The target is an ArsR-family DNA-binding transcriptional regulator from Peptococcus.

Target sequence: MPQIKNHARTLTLSEKDIPFRQMAETLKLLGNANRLMILSILADSPQSVTAIHQLINESTKLSQSSLSQHLALLRAYKIVNFKKHGQRATYYISNDRIIELLKALEAFNSSQE

Starting minibinder sequence: DDFFDLSPDLFEDIADGNPDAIVRLLALIYEDFRIFYGERGLSPATAEDVFAKLVDESDVFRRAVARNPDALRRAIARLDQ

This is the structural model for those sequences.
């Protein structure tokens, strides 16, 4: 079950004028079911790559290769990052605005039902 | 789609059409592969081996890097130093 953090003190979202090109790129990034599942897992809590892989594979088949590529893409857009502890790393959401966007999308889909 | 879930257009959008940004994206992909290997106690594969596997297994990845073959070569050279 995803755990939603209270992020009332986020300073990154403001009156900034976001170009339509950047908005479209964000939607392309989010337009993949596997990436949305990864983000949902990480919204609940930070996880190792092994844990993400196990959790996702409870619902769908995703190879290690595909998972690593998805994580790299999310890191390239600075949505996700990791912190290393020796040979292990913990992935986490590094831009909490994504959590709010996912919640809005879920609310939108629910209102259409 | 188990391997590379990007269109070639999205890959280039991320890189903003810049060959150096494509090299950087390839480096990020390799880093995440190394994390997965490290957690399993496996020796890290070289970047050459990882990218060769991706080219072989993914039509999408193969097409994305085919548009910028110098970037693939440069990424391997940098990462396997």
């Amino acid at each position: 079950m995803p755990q939603i953090k209270n992020h009332a003190r986020t300073l990154t979202l403001s009156e900034k004028d976001i170009p339509f090109r950047q908005m479209a790129e964000t939607l392309k990034l989010l337009g993949n079911a596997n990436r949305l599942m990864i983000l949902s897992i990480l919204a609940d809590s930070p996880q190792s790559v092994t844990a993400i892989h196990q959790l996702i594979n409870e619902s769908t088949k995703l190879s290690q290769s595909s998972l690593s590529q998805h994580l790299a893409l999310l890191r390239a857009y600075k949505i996700v990052n990791f912190k290393k502890h020796g040979q292990r790393a913990t992935y986490y959401i590094s831009n909490d605005r994504i959590i709010e966007l996912l919640k809005a999308l879920e609310a939108f889909n629910s209102s259409q039902e | 789609d188990d391997f590379f879930d990007l269109s070639p257009d999205l890959f280039e959008d991320i890189a903003d059409g810049n060959p150096d940004a494509i090299v950087r994206l390839l480096a990020l992909i390799y880093e995440d592969f190394r994390i997965f290997y490290g957690e399993r106690g496996l020796s890290p594969a070289t970047a050459e081996d990882v990218f060769a596997k991706l080219v072989d297994e993914s039509d999408v990845f193969r097409r994305a890097v085919a548009r910028n073959p110098d970037a693939l070569r440069r990424a391997i050279a940098r990462l396997d130093q």

Every structure and every effect on binding described here came from a computer prediction of the interface, and none was measured.

The first variant, D13Q, was predicted to decline in affinity from the starting design, which remained the template. Asp13, in the binder's first helix, had formed a salt bridge with target Lys28 while lying near the like-charged target Glu25. Glutamine removed both the attraction and the repulsion and found no lasting partner. The salt bridge was probably worth more than the repulsion cost.

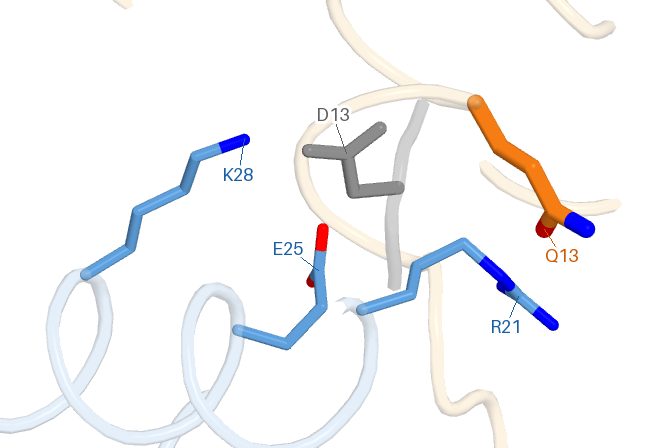
D13Q near target Arg21, Glu25 and Lys28, with the old side chain in gray, the new one in orange and target residues in blue. These views use one predicted model apiece and draw its polar contacts as dashes; the description keeps to bonds found in a majority of the models.

With F33N and E39V in the binder's second helix, predicted binding fell far below the template's. Phe33 had rested against target Gln64, Ser65 and Ser68. Glu39 had touched target Val49 and hydrogen-bonded to both the backbone and side chain of Thr50. The variant could not be placed reliably on the target. Losing a broad ring or losing a hydrogen-bonding carboxylate could each have been responsible.

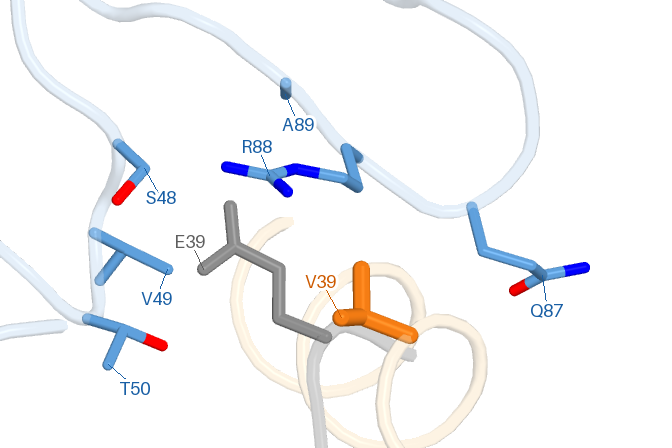
E39V near target Val49, Thr50 and Arg88, with the variant laid onto the earlier pose.

Relative to the template, L28Q with F36L made a much poorer predicted binder. In the second helix, Gln28 still lay against target Arg75 and Ala76, but lacked the backbone hydrogen bond that Leu28 had made to Arg75. Leu36 kept Phe36's contacts with target Val49 and Gln64 but no longer reached His53. The smaller side chain may have underfilled that site, although the two swaps could not be separated.

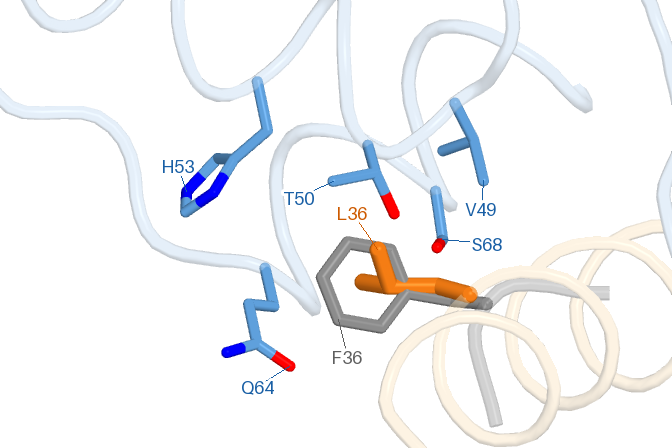
F36L among target Val49, His53 and Gln64.

Checked computationally, I14R with G38R looked like a downgrade. Arg14, in the first helix, kept the contact that Ile14 had with target Tyr77, but brought a positive charge close to target Lys78. Arg38, in the second helix, only brushed target Gly86 and Gln87, adding little over glycine. Charge repulsion was a plausible cost, along with the loss of several contacts made by binder Leu28 and Asp32.

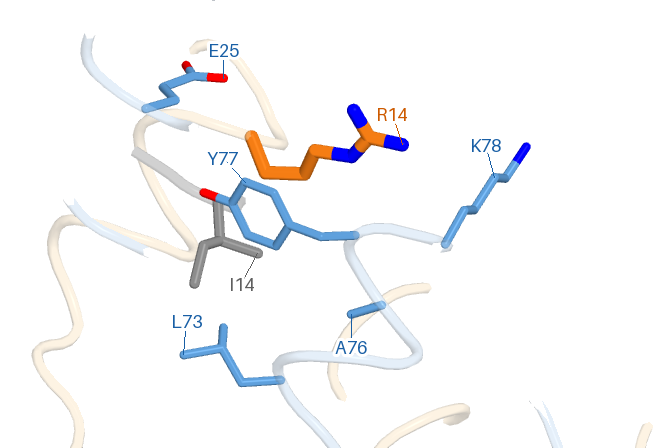
I14R beside target Tyr77 and Lys78.

After F33Y and A45P, the binder was expected to lose affinity relative to the template. Tyr33 stayed against target Ser65 and Ser68 but gave up Gln64, and its new hydroxyl gained no hydrogen bond to the target. Binder position 45, in a loop, had no stable target contact as either alanine or proline. A poorer ring fit or a stiffer loop might have explained the result.

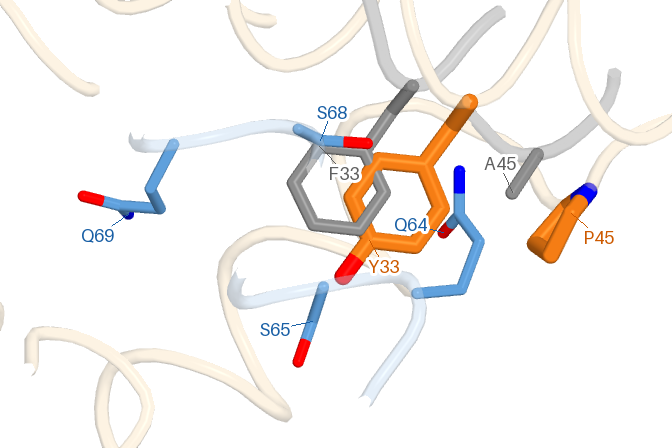
The F33Y, A45P variant, with target Gln64, Ser65, Ser68 and Gln69 drawn.

The affinity prediction for F4V with E39Q was a steep decline from the template, and no dependable binding arrangement emerged. Phe4, in the binder's N-terminal loop, had covered target Gln69, and valine offered less surface. Glutamine at binder position 39 kept glutamate's length, but exchanged a charged acceptor for a neutral amide where the hydrogen bonds to target Thr50 had been. Either change could have mattered.

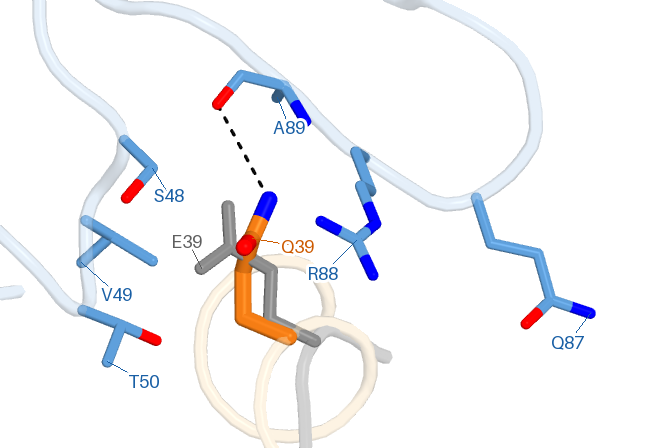
E39Q near target Val49, Thr50 and Arg88.

F11Y on the binder raised predicted binding above the template's. Phe11, in the first helix, had made no consistent contact with the target, whereas Tyr11 hydrogen-bonded to target Gln69. The added hydroxyl apparently let the ring reach a polar partner while keeping its aromatic bulk. This variant became the new template.

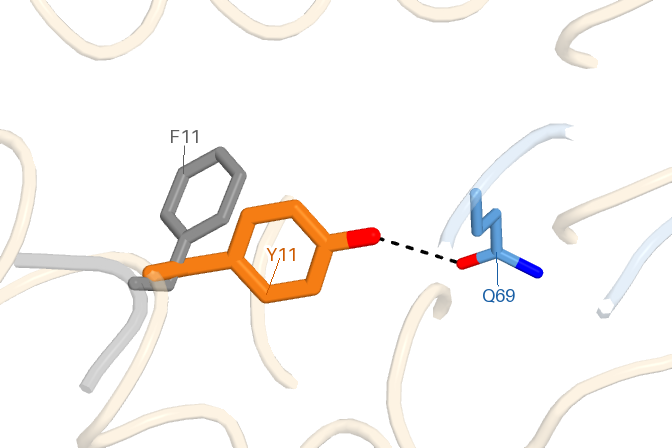
F11Y and target Gln69.

Compared with that template, E39T made a poorer binder in the prediction. Threonine, shorter than glutamate, merely grazed target Val49, Thr50 and their neighbors, and the hydrogen bonds to Thr50 disappeared. The binder also shifted, losing the link from its Tyr11 to target Gln69 and the salt bridge from its Asp13 to target Lys28. This single swap suggested that glutamate's reach and hydrogen bonding helped hold the whole binder in place.

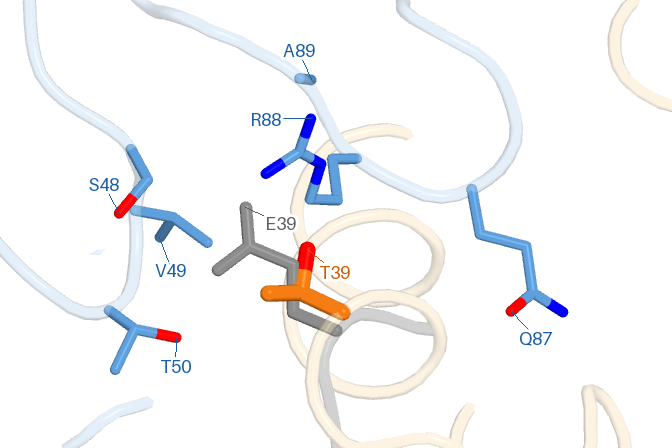
E39T near target Val49, Thr50 and Ala89.

When modelled, D32N looked like a major downgrade. Asp32, midway along the second helix, had nestled against target Ser68, Leu71 and Ala72, with a salt bridge to Arg75 and hydrogen bonds to Tyr91 and the Ala72 backbone. Asn32 kept the Tyr91 bond and bonded to the Ser68 backbone, but lost Arg75, Leu71 and Ala72. Because the two side chains are nearly the same size, the negative charge was probably what the site needed.

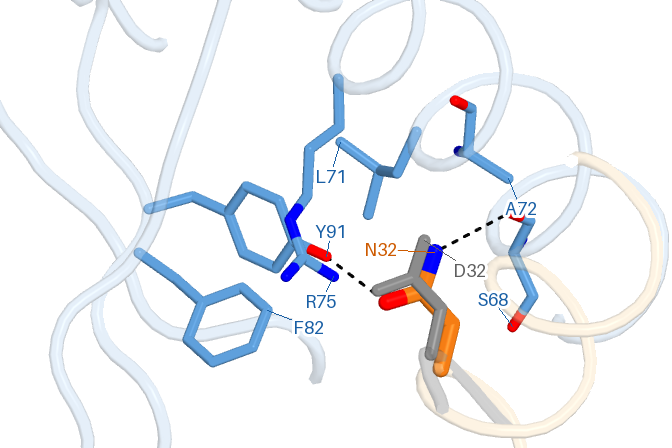
D32N among target Ser68, Ala72, Arg75 and Tyr91.

After L25G, the binder was predicted to suffer a large loss in affinity, and its position on the target became uncertain. Leu25, in the second helix, had made a hydrophobic contact with target Leu73. Glycine removed that side chain entirely and also tends to destabilize helices, so the damage may have involved both the interface and the binder's own fold.

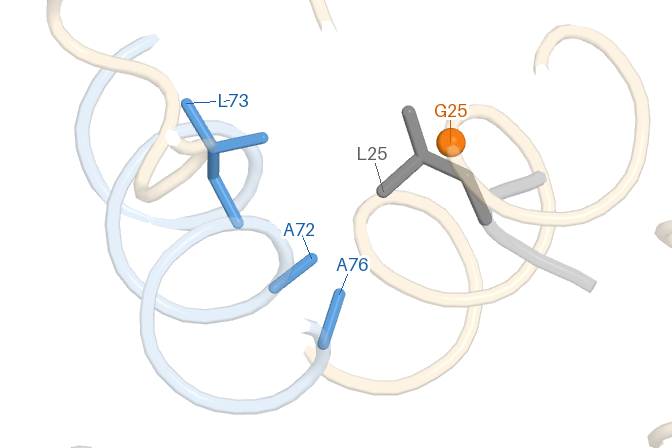
L25G near target Ala72, Leu73 and Ala76, with the variant laid onto the earlier pose.

For L54R, computed affinity declined sharply from the template. Leu54, in the third helix, had leaned on target Gln69, while arginine found no regular partner. The binder moved, and although its Asp1 gained hydrogen bonds to target Ser63 and Ser65, its Tyr11 lost Gln69 and its Asp13 lost Lys28. A long, charged side chain seemed ill suited to a place that a compact hydrophobic one had filled.

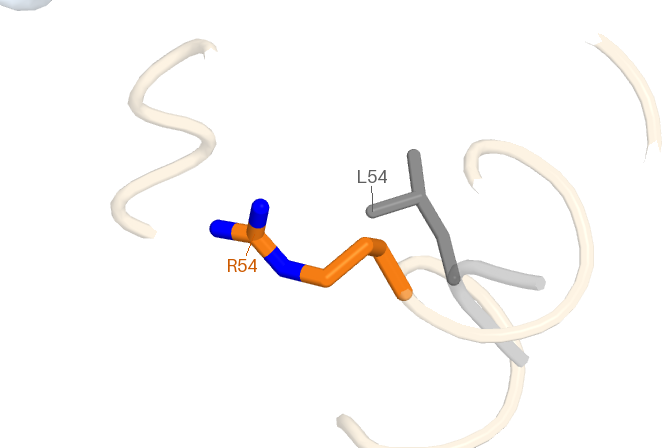
L54R, with the old binder laid onto the new pose and no target residue near enough to draw.

D32Y and E39T on the binder sent predicted binding far down, leaving no trustworthy model of the complex. Tyrosine put a bulky, neutral ring where Asp32 had paired with target Arg75, and threonine shortened the side chain that had reached target Thr50. E39T alone had caused a more moderate drop, so D32Y probably added damage of its own.

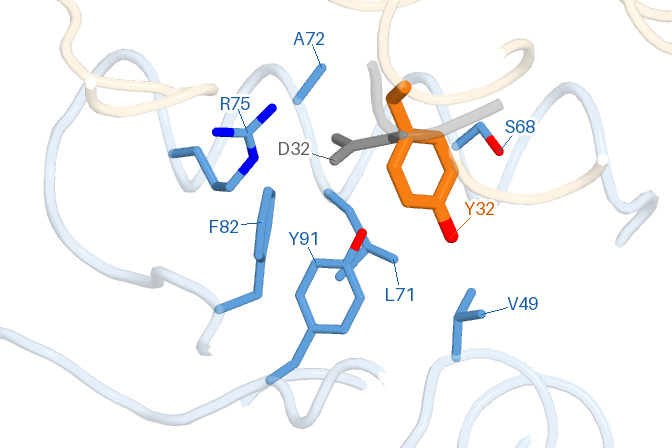
D32Y among target Ser68, Arg75 and Tyr91, with the variant laid onto the earlier pose.

Against the template, D2N with E31F made a far poorer predicted binder, with no well-defined placement. Asp2, in the N-terminal loop, had only skimmed target Asn34 and Ser66. Glu31, in the second helix, had formed another salt bridge to target Arg75 and lain against Phe82. Phenylalanine could not replace that charge pairing, which made E31F the likelier cause, though it was not tested alone.

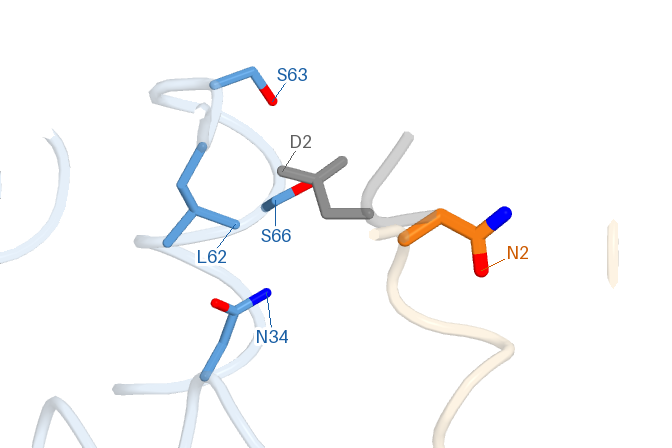
D2N near target Asn34, Ser63 and Ser66.

On computational inspection, F3H looked like a wash, and the template was kept. Phe3, in the N-terminal loop, had been only in marginal contact with target Ser66, and histidine made no persistent contact. Elsewhere, binder Tyr37 gained a hydrogen bond to target Gln64 while binder Tyr11 lost its bond to Gln69. Position 3 appeared to contribute little directly.

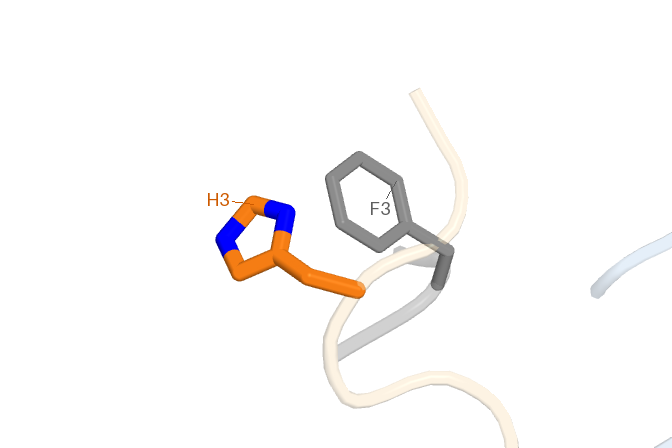
F3H, with no target residue near enough to draw.

After F3P and F36Y, the binder was expected to gain affinity over the template. Pro3 did not engage the target. Tyr36 preserved the ring's contacts with target Val49, His53 and Gln64 and added a hydrogen bond to His53. That bond was an attractive explanation, but proline may also have helped by restraining the loop, where binder Leu6 now touched target Ser66. Both swaps were carried into the new template.

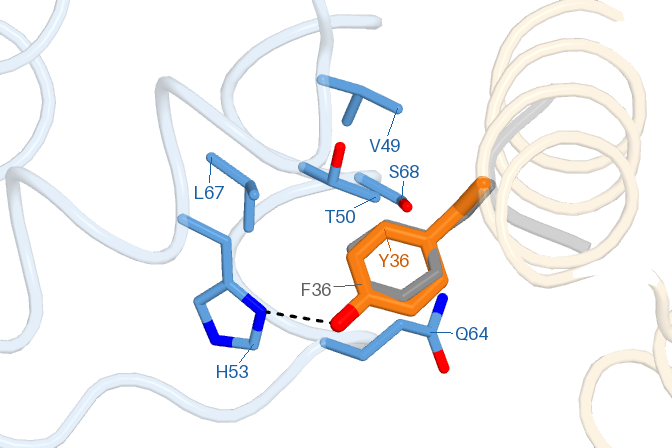
F36Y among target Val49, Thr50, His53 and Gln64.

The prediction for L6H with E39R was a large decline in affinity, and the binder found no convincing seat. Leu6, in the N-terminal loop, had lain against target Ser66, Gln69 and His70, and histidine made that position more polar. Arginine reversed the charge at binder position 39 and replaced hydrogen-bond acceptors with donors. That probably suited target Thr50 poorly, but the blame could not be divided.

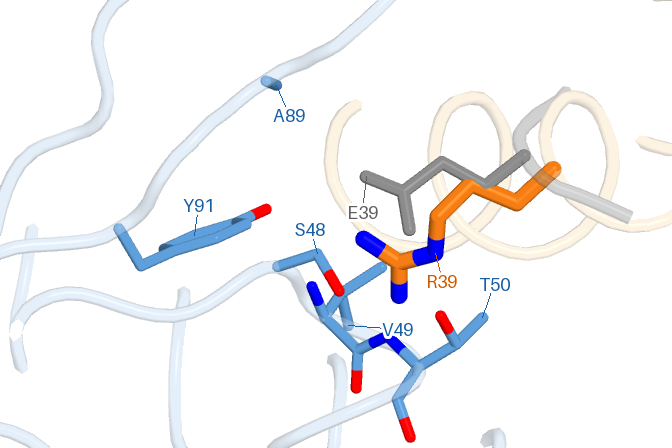
E39R near target Val49, Thr50 and Tyr91, with the variant laid onto the earlier pose.

With L6V and S58N on the binder, modelled binding went up from the template. The binder shifted, and Val6 met target Lys28 in place of Leu6's former partners. Asn58, in the loop after the third helix, hydrogen-bonded to target Gln69, where serine had made no lasting contact. Binder Asp5 lost its hydrogen bonds to target Asn32, Asn34 and His70, while binder Tyr36 and Arg40 gained contact with target Thr50. The new bond and the resettled interface may both have helped, and the pair became part of the template.

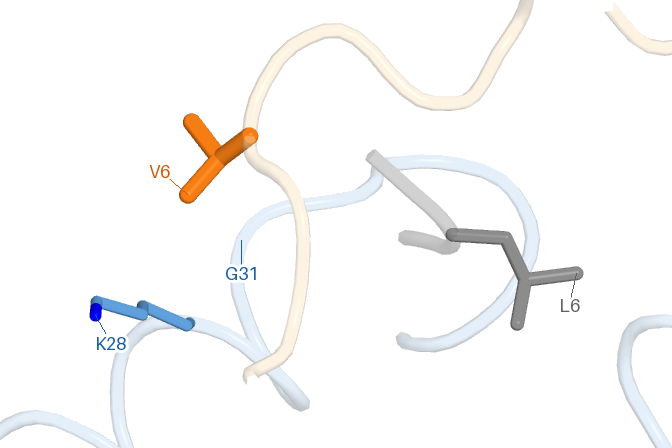
L6V near target Lys28 and Gly31, with the old binder laid onto the new pose.

Relative to this template, F33I with E39L was predicted to make a much poorer binder, one that sat differently on the target. Ile33 only glanced off target Ser68, Gln69 and Ala72, where Phe33 had covered Gln64, Ser65 and Ser68. Leu39 touched target Ala89 but had no polar group for Thr50. Hydrophobic character alone seemed unable to stand in for the ring and the carboxylate together.

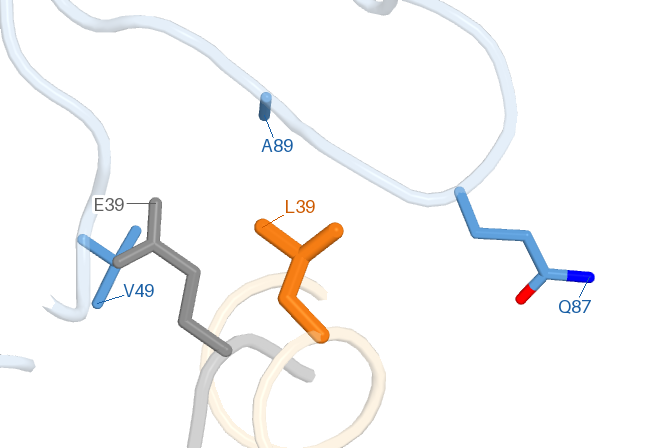
E39L near target Val49, Gln87 and Ala89, with the old binder laid onto the new pose.

Assessed by computation, I29V with E57D looked like a downgrade. Each swap removed one carbon. In the second helix, Val29 kept Ile29's contact with target Ala72 but lost Gln69. In the third, Asp57 hydrogen-bonded to target Gln69, whereas Glu57 had bonded to Ser65. Reduced reach was a plausible cause at either position, and the template stood.

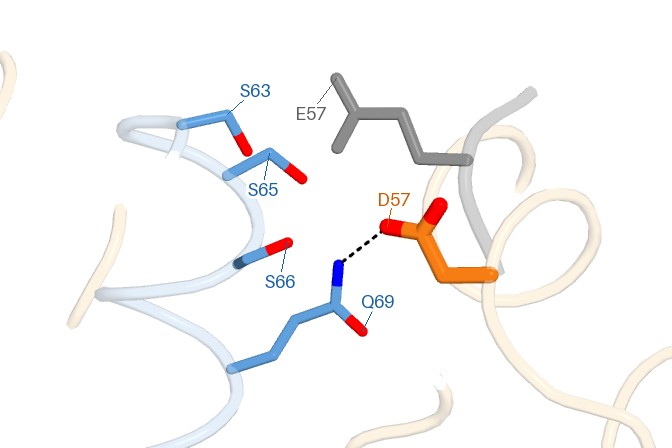
E57D near target Ser65 and Gln69.

The best design overall carried F3P, L6V, F11Y, F36Y and S58N. It was predicted to bind far better than the starting design, with a confidently modelled interface.

Final sequence: DDPFDVSPDLYEDIADGNPDAIVRLLALIYEDFRIYYGERGLSPATAEDVFAKLVDENDVFRRAVARNPDALRRAIARLDQ

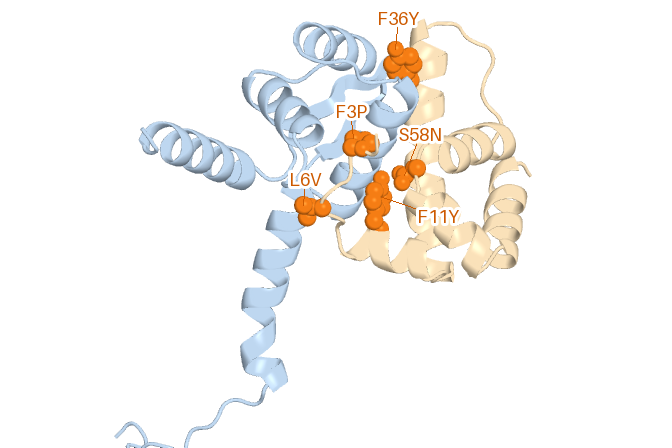
The final complex, with the target in pale blue, the binder in pale orange and side chains that differ from the start as orange spheres.

Taken together, the predictions favored an interface carried by the binder's second helix. They favored acidic side chains at binder positions 31 and 32 facing target Arg75, with the clearest evidence for Asp32, and a glutamate at 39 long enough to hydrogen-bond to target Thr50. Between these, they favored phenylalanine at 33 over target Gln64, Ser65 and Ser68, and tyrosine at 36 beside target His53, although both rings were changed only in paired swaps. Hydrophobic residues at binder positions 25, 28, 29, 35 and 54 filled out the contact surface, with single swaps supporting Leu25 and Leu54.

Around that core, the predictions favored an acidic partner for target Lys28 and a hydrogen-bonding partner for target Gln69. In the final model these were binder Asp9 and Asn58, while binder Tyr11 had come to rest against target Leu73. What they disfavored was neutralizing the key carboxylates, shortening side chains that already reached a partner, and replacing the leucines with glycine or a charged residue. Positive charge near target Lys78 was also suspect, though less firmly.